The site on this DUF167 domain-containing protein from the Patescibacteria group posed a problem of mixed chemistry. A helix and a neighboring strand presented a nonpolar surface bordered by acidic and basic side chains, so a binder had to cover the greasy center while accommodating both kinds of charge. All structures and outcomes described here were model predictions, not experimental results.

Target sequence: MDVRVHVKAGARREIFRKVREDLFEISVREEAERNEANARVIELLAAYAGVPQKSVRIITGARSPKKRLRIVQ

The binder was a 114-residue nanobody with this starting sequence: QVQLVESGGGLVQAGGSLRLSCAASGSIKSIISTGWYRQAPGKQRELVAAIFRSGLILYADSVKGRFTLSRDNAKNTVYLQMNSLKPEDTAVYYCNVASKGAYWGQGTQVTVSS

The predicted pose of the binder on its target:
């Protein structure tokens, strides 16, 4: 399953909002540098989907606030 | 070693309430999240609710507004208050703690009759 995620890195609060079945809005406190924000997004999506973190990977937009990820179930 | 012990399941009529408890024995380092998953017969295990170290709480869409996850750090226990229960909520409910690995309870049955 592929999902789109709009990410705000370095946010004061962590937010996880499902906009629709394949679109999420996620704010993380981690900064964008050194893939810290990406790692947190993967943690949150993996927990949401009930899968190991290794089953969630970024397909496009690793350096962009608008990302596409694949969740393997 | 850490053990997770669930309690509070049972049989309840639709519209009723139950409160699940999960007590952890021992200490778990570097916890990422604590929460509840459920599995109905013939279905995949799904998230019900999880709380992250940041304080963020995630709920499945099917339970939002009806279920409330809370944590008592002094007792090392998390609770799931389940209100307005529906037959579709019938499942085995599992407590989970995610860290470097995953810790799972044995499960507690919740059965909601019409």
């Amino acid at each position: 399953m592929d999902v789109r995620v709009h990410v705000k890195a370095g946010a004061r609060r962590e937010i996880f909002r499902k906009v629709r079945e394949d679109l999420f809005e996620i704010s993380v406190r981690e900064e964008a540098e050194r893939n810290e924000a990406n790692a947190r997004v993967i943690e949150l999506l993996a927990a949401y989907a009930g899968v190991p973190q290794k089953s969630v990977r970024i397909i496009t937009g690793a350096r962009s606030p608008k990302k596409r990820l694949r969740i393997v179930q | 070693q850490v053990q997770l012990v669930e309690s509070g399941g049972g049989l309840v009529q639709a519209g009723g309430s139950l409160r699940l408890s999960c007590a952890a024995s021992g200490s778990i380092k570097s916890i990422i999240s604590t929460g509840w998953y459920r599995q109905a017969p013939g279905k995949q295990r799904e998230l019900v609710a999880a709380i992250f170290r940041s304080g963020l709480i995630l709920y499945a869409d099917s339970v939002k507004g009806r279920f409330t996850l809370s944590r008592d750090n002094a007792k090392n226990t998390v609770y799931l208050q389940m209100n307005s229960l529906k037959p579709e909520d019938t499942a085995v409910y599992y407590c989970n703690v995610a860290s470097k690995g995953a810790y799972w309870g044995q499960g507690t049955q919740v059965t909601v009759s019409s």

Residues were numbered sequentially along each chain, not by an antibody scheme. Of the binder's three recognition loops (CDR1 to CDR3), CDR2 dominated the starting interface. Its Phe52 lay against target Leu44 and Ala47, its Ser54 hydrogen-bonded to target Glu14, and its Leu56 and Leu58 covered target Phe16. Ile32 in CDR1 met target Glu43. In the binder framework, Tyr37 hydrogen-bonded to the backbone of target Ala47, Leu47 rested on target Tyr48, and Asp61 formed a salt bridge with target Lys18. Each mutant was made from the current lead, initially this design.

## Mutant 1

Modeling suggested that, upon swapping leucine 56 to phenylalanine in CDR2 and glycine 101 to aspartate in CDR3, the binder roughly retained its affinity. The new ring kept contact with target Glu14 but exchanged target Phe16 for Leu44. Binder Ser54 moved its hydrogen bond from target Glu14 to Arg40, which binder Phe52 also reached, while Asp101 found no lasting partner. Contacts appeared mostly to have been traded, and neither swap was kept.

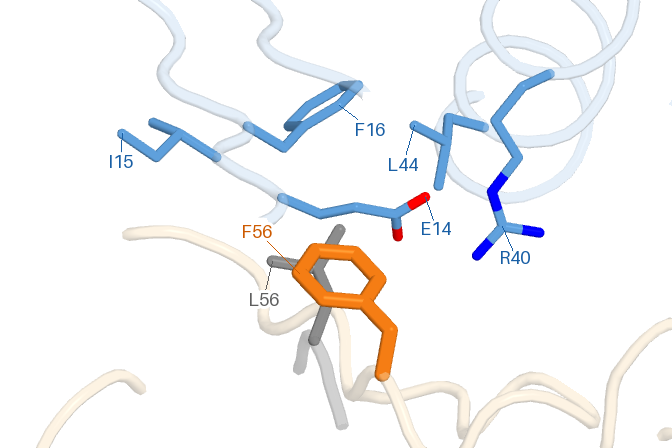
Leucine 56 to phenylalanine, with the old side chain in gray, the new one in orange, and target residues including Glu14, Phe16 and Leu44 in blue. Only one of the repeated predictions is pictured each time, with dashes for its possible hydrogen bonds; the text counts only contacts that most of the models share.

## Mutant 2

The predicted effect of swapping phenylalanine 52 to tryptophan and serine 54 to tryptophan was strongly detrimental. The binder could no longer be placed reliably on the target. Two bulky indoles may have crowded a loop that had fitted against target Leu44, Ala47 and Glu14, although their separate effects were unresolved.

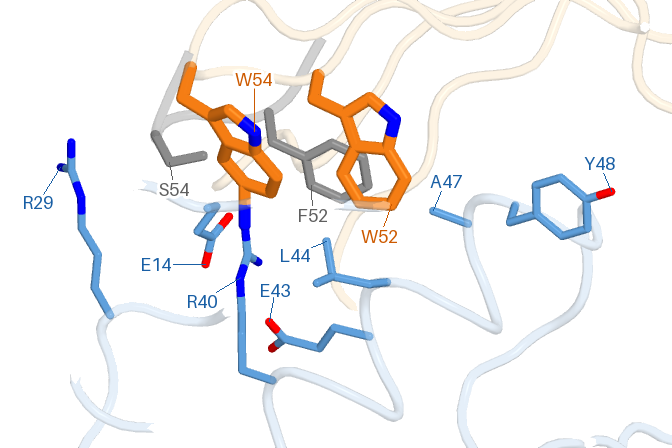
Phenylalanine 52 to tryptophan and serine 54 to tryptophan, near target Glu14, Arg40, Leu44 and Ala47.

## Mutant 3

Given swaps of phenylalanine 52 to lysine and serine 54 to threonine, predicted binding dropped sharply. No dependable complex emerged. Threonine preserved a hydroxyl, whereas lysine brought a charge to a position facing nonpolar target Leu44 and Ala47, making it the likelier, though unproven, cause.

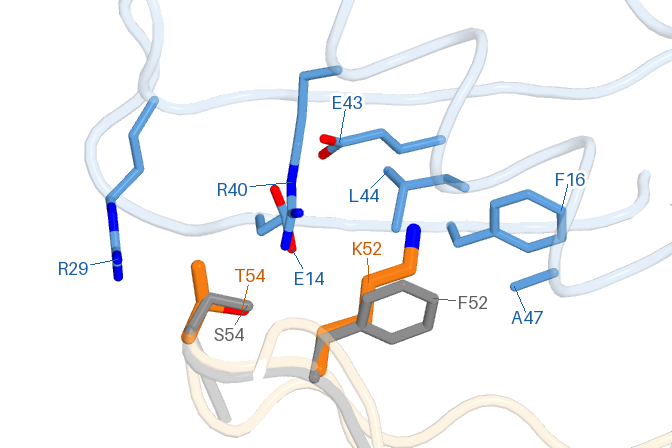
Phenylalanine 52 to lysine and serine 54 to threonine, overlaid on the earlier design's pose beside target Glu14, Leu44 and Ala47.

## Mutant 4

Modeling indicated that the binder lost affinity upon swapping serine 54 to aspartate and leucine 58 to isoleucine. Binder Asp54 formed a salt bridge with target Arg40, but the former hydrogen bond to target Glu14 gave way to a close approach of two negative charges. Binder Ile58 held target Phe16 and lost Tyr48. These costs apparently outweighed the new ion pair, and the starting design remained the current lead.

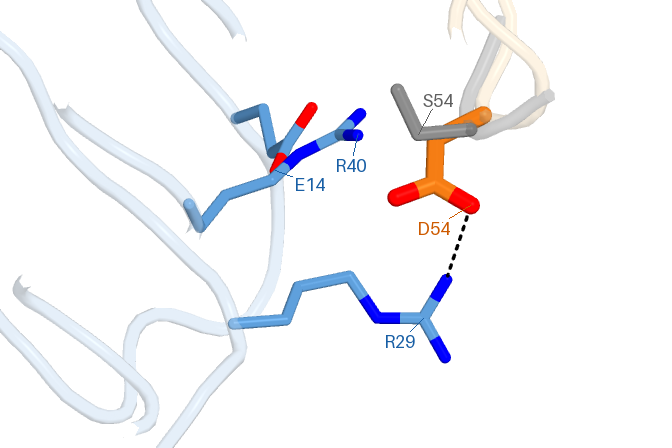
Serine 54 to aspartate, with target Glu14, Arg29 and Arg40.

## Mutant 5

The computed effect of swapping phenylalanine 52 to arginine and serine 54 to asparagine was highly unfavorable. The binding geometry became too uncertain to assign contacts. As with lysine, a charged side chain was probably a poor substitute for the ring that had covered the nonpolar face of the target helix, though the asparagine could have contributed.

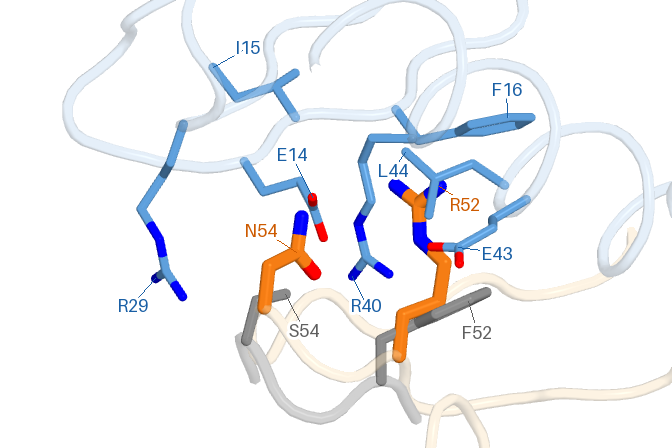
Phenylalanine 52 to arginine and serine 54 to asparagine, superimposed on the earlier design's pose near target Glu14, Arg40 and Leu44.

## Mutant 6

With swaps of phenylalanine 52 to lysine and leucine 56 to methionine, modeled binding fell steeply. Again the binder had no well-defined position. Its Ser54 was intact this time, which strengthened the inference that a positive charge at binder position 52 was poorly tolerated.

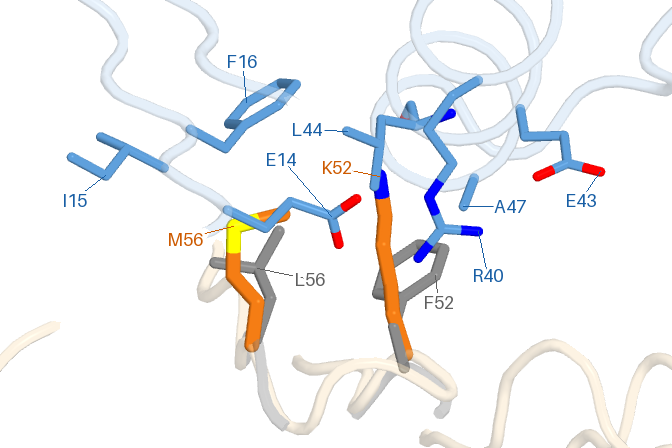
Phenylalanine 52 to lysine and leucine 56 to methionine, placed on the earlier design's pose with target Phe16, Leu44 and Ala47.

## Mutant 7

Modeling suggested that, after swaps of isoleucine 32 to lysine and phenylalanine 52 to leucine, the binder kept about the same affinity. Binder Leu52 covered target Leu44 and Ala47 as the ring had, so aromaticity seemed dispensable. Binder Lys32 only grazed target Glu43 and Gln53, forming no salt bridge. Elsewhere, binder Ala102 and Trp104 gained contacts with target Pro52 and Gly50, respectively. The current lead was unchanged.

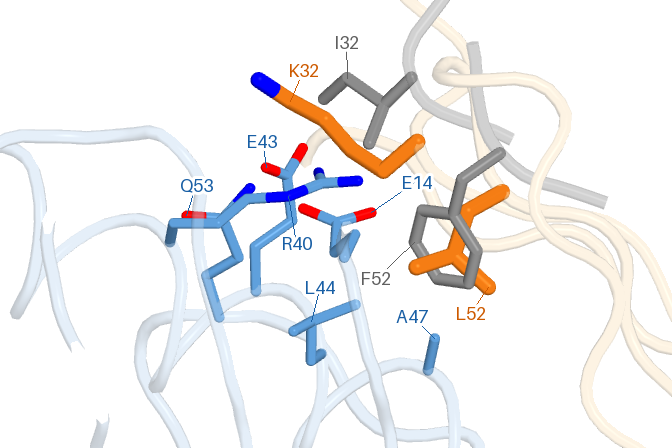
Phenylalanine 52 to leucine and isoleucine 32 to lysine, with target Glu43, Leu44, Ala47 and Gln53.

## Mutant 8

The effect of swapping phenylalanine 52 to tryptophan and tyrosine 59 to phenylalanine was predicted to be severely detrimental. No credible binding arrangement was found. Because binder Tyr59 had made no persistent target contact, the simpler explanation was that tryptophan was too large to sit against the helix, although an indirect effect on CDR2 shape remained possible.

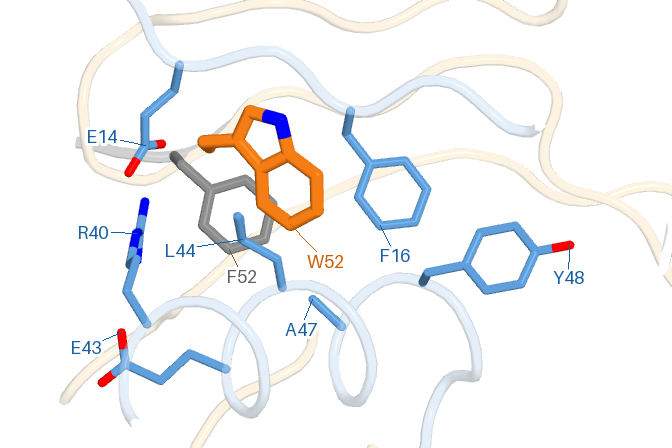
Phenylalanine 52 to tryptophan, among target Glu43, Leu44, Ala47 and Tyr48.

## Mutant 9

Given swaps of phenylalanine 52 to tyrosine and leucine 56 to asparagine, computed binding dropped greatly. The model did not settle on a complex. Both swaps added polar groups where the binder had covered target Leu44, Ala47 and Phe16, and stripping water from such groups without supplying hydrogen-bond partners would probably have been costly.

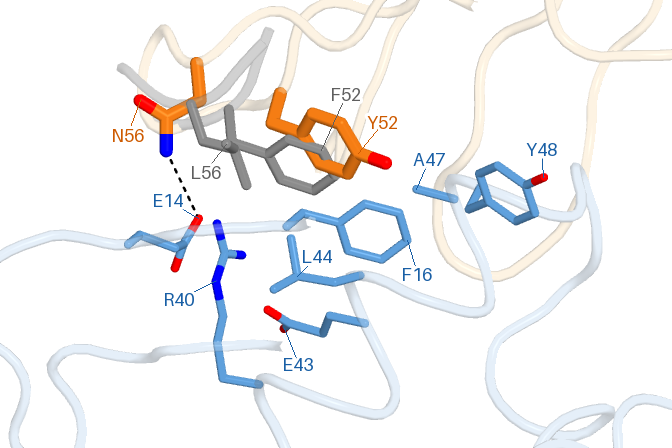
Phenylalanine 52 to tyrosine and leucine 56 to asparagine, beside target Glu14, Phe16, Leu44 and Ala47.

## Mutant 10

Modeling suggested that, upon swapping leucine 56 to phenylalanine and alanine 98 to leucine, the binder gained a great deal of affinity. In CDR3, Leu98 reached target Ala47, whereas the shorter alanine had made no stable contact. Binder Phe56 lay against target Glu14 and Leu44 and left Phe16. Binder Ile32 added target Gln53 and binder Phe52 added target Arg40, while binder Ser54 lost its hold on Glu14.

Since Phe56 had brought no net gain in mutant 1, the added nonpolar burial by Leu98 was the likelier source, alone or together with the ring. This mutant became the current lead.

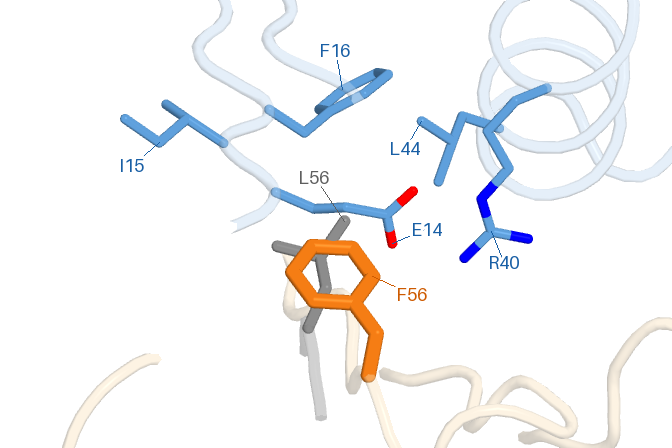
Leucine 56 to phenylalanine, with target Glu14, Phe16, Arg40 and Leu44.

## Mutant 11

The predicted effect of swapping serine 54 to aspartate and leucine 58 to isoleucine in this background was favorable. Binder Asp54 again paired with target Arg40 while lying near Glu14, but the serine it replaced had only brushed those residues, so no hydrogen bond was sacrificed. Binder Ile58 retained both target Phe16 and Tyr48, and binder Phe56 added target Ile15 and Phe16. These differences plausibly explained why the pair that had hurt in mutant 4 now helped. Both swaps were carried forward.

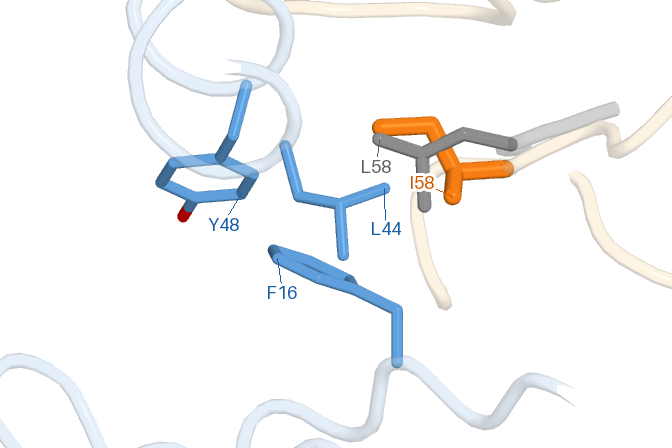
Leucine 58 to isoleucine, with target Phe16, Leu44 and Tyr48.

## Mutant 12

With swaps of aspartate 54 to methionine and isoleucine 58 to proline, predicted binding declined sharply. The binder's placement became unreliable. Methionine could not sustain the salt bridge to target Arg40, and proline, which restricts the backbone and lacks an amide hydrogen, may have distorted the segment facing target Phe16 and Tyr48.

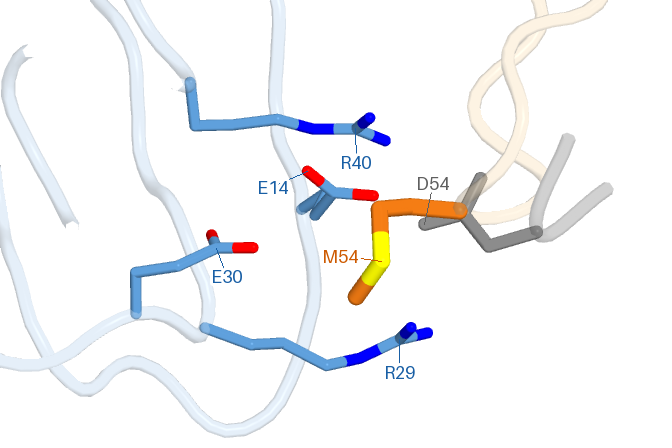
Aspartate 54 to methionine, overlaid on the earlier design's pose near target Glu14, Arg29 and Arg40.

## Mutant 13

Modeling indicated a large loss of affinity upon swapping aspartate 54 to serine and leucine 98 to glycine. The serine only skimmed target Glu14 and Arg40, and the glycine had no side chain to reach target Ala47. Relief of the repulsion from Glu14 apparently did not compensate for losing a salt bridge and a nonpolar contact together.

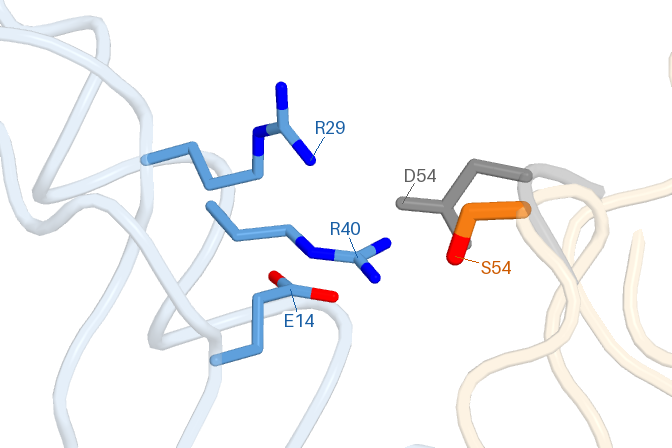
Aspartate 54 to serine, with target Glu14, Arg29 and Arg40.

## Mutant 14

The computed effect of swapping phenylalanine 52 to leucine and lysine 100 to aspartate was favorable. Binder Leu52 kept target Leu44 and Ala47 and exchanged Arg40 for Glu43. Binder Leu98 shifted from target Ala47 to Ala46, Gly50 and Val51, around the end of the helix, while binder Ile58 lost target Tyr48. In CDR3, Lys100 had scarcely reached target Pro52, and Asp100 had no consistent partner.

The smaller residue at binder position 52 may have let CDR3 settle more broadly, but an effect of the charge reversal could not be excluded. This mutant became the current lead.

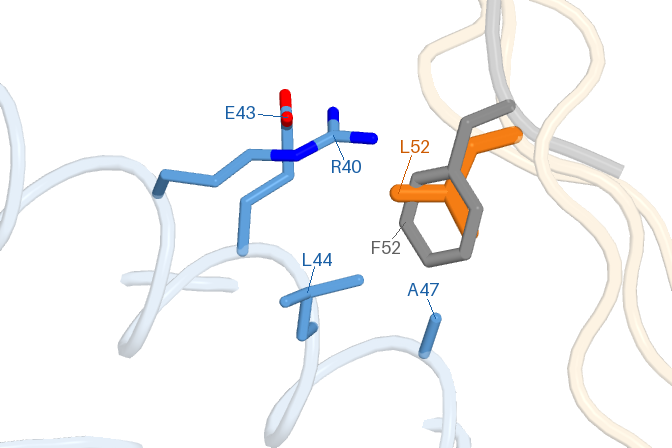
Phenylalanine 52 to leucine, with target Arg40, Glu43, Leu44 and Ala47.

## Mutant 15

Given swaps of leucine 52 to proline and alanine 102 to leucine, modeled binding fell far below that of the current lead. The new proline kept target Leu44 but lost Glu43 and Ala47. Binder Asp54 left target Glu14 and lost its salt bridge to target Arg40, which instead made a backbone hydrogen bond with binder Arg53, bringing two positive charges together. Binder Leu98 also lost target Ala46.

Binder Leu102 added target Val51 to the existing contact with target Pro52, and binder Ala50 met target Ala47, but these gains seemed insufficient to offset the disturbed CDR2.

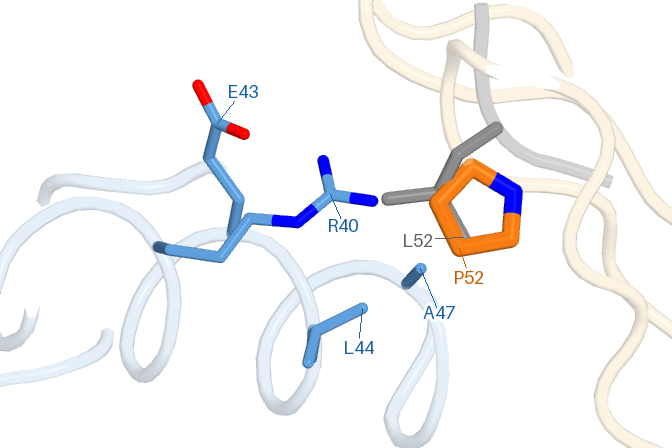
Leucine 52 to proline, with target Arg40, Glu43, Leu44 and Ala47.

## Mutant 16

Modeling suggested that, upon swapping leucine 52 to methionine and isoleucine 58 to alanine, the binder lost much of its affinity. Methionine preserved the contacts with target Glu43, Leu44 and Ala47, and binder Leu98 regained Ala47. Binder Ala58, however, hardly reached target Phe16. Uncovering that ring was the most evident explanation, although neither swap was tested alone.

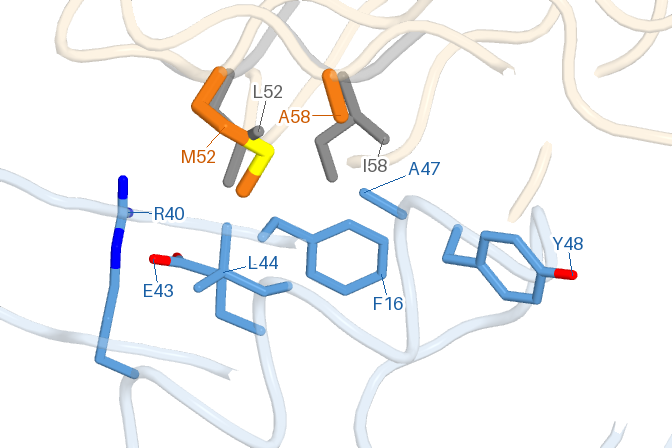
Leucine 52 to methionine and isoleucine 58 to alanine, near target Phe16, Glu43, Leu44 and Ala47.

## Mutant 17

The predicted effect of swapping isoleucine 32 to lysine and glycine 101 to aspartate was approximately neutral. Whereas the glycine had only grazed target Pro52, binder Asp101 formed a salt bridge with target Lys54. Binder Lys32 loosened the contacts with target Glu43 and Gln53, and binder Leu98 lost target Ala46. Gains and losses may have canceled, and neither swap was kept.

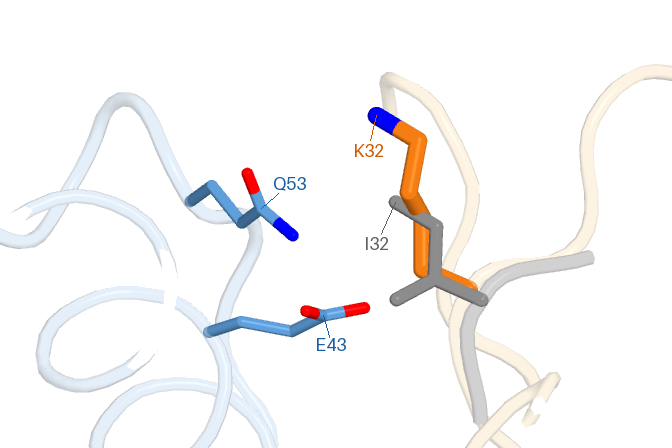
Isoleucine 32 to lysine, with target Glu43 and Gln53.

## Mutant 18

With swaps of leucine 52 to tryptophan and leucine 98 to tryptophan, expected binding dropped steeply. No trustworthy complex was obtained. The leucines had fitted against the target helix and the loop after it, where indoles probably lacked room. This agreed with the earlier tryptophans at binder position 52 but left the tolerance of position 98 unresolved.

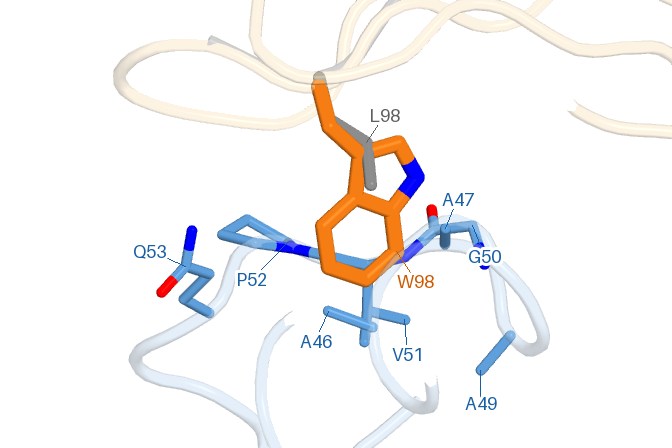
Leucine 98 to tryptophan, superimposed on the earlier design's pose beside target Ala46, Gly50 and Val51.

## Overall result and site preferences

Mutant 14 was the best design, with a confidently modeled interface and far better predicted binding than the start. It carried phenylalanine 52 to leucine, serine 54 to aspartate, leucine 56 to phenylalanine, leucine 58 to isoleucine, alanine 98 to leucine and lysine 100 to aspartate.

Final sequence: QVQLVESGGGLVQAGGSLRLSCAASGSIKSIISTGWYRQAPGKQRELVAAILRDGFIIYADSVKGRFTLSRDNAKNTVYLQMNSLKPEDTAVYYCNVLSDGAYWGQGTQVTVSS

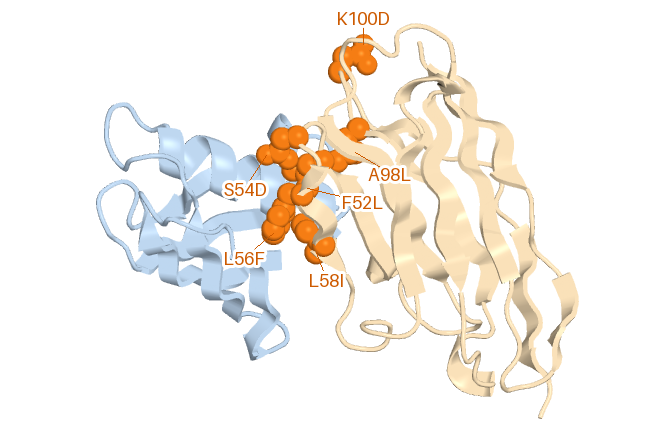
The final complex, with the target in pale blue, the binder in pale orange, and side chains that differ from the start as orange spheres.

The predictions favored nonpolar coverage running from the target strand across the helix to the following loop. In the binder, this meant leucine at 52 against target Leu44 and Ala47, phenylalanine at 56 spanning target Phe16 and Leu44, a branched aliphatic residue at 58 on Phe16, and leucine at 98 at the helix end. Binder Ile32, Tyr37, Leu47, Ala102 and Trp104 completed the interface. At the charged border, aspartate at binder position 54 paired with target Arg40, but it was favored, alongside Ile58, only once Phe56 and Leu98 were present.

Because swaps came in pairs, individual liabilities were inferred. The predictions disfavored mutants with lysine, arginine, tyrosine, tryptophan or proline at binder position 52, alanine or proline at 58, or glycine at 98. They favored nonpolar side chains large enough to reach the target without crowding it, with charges kept at the rim.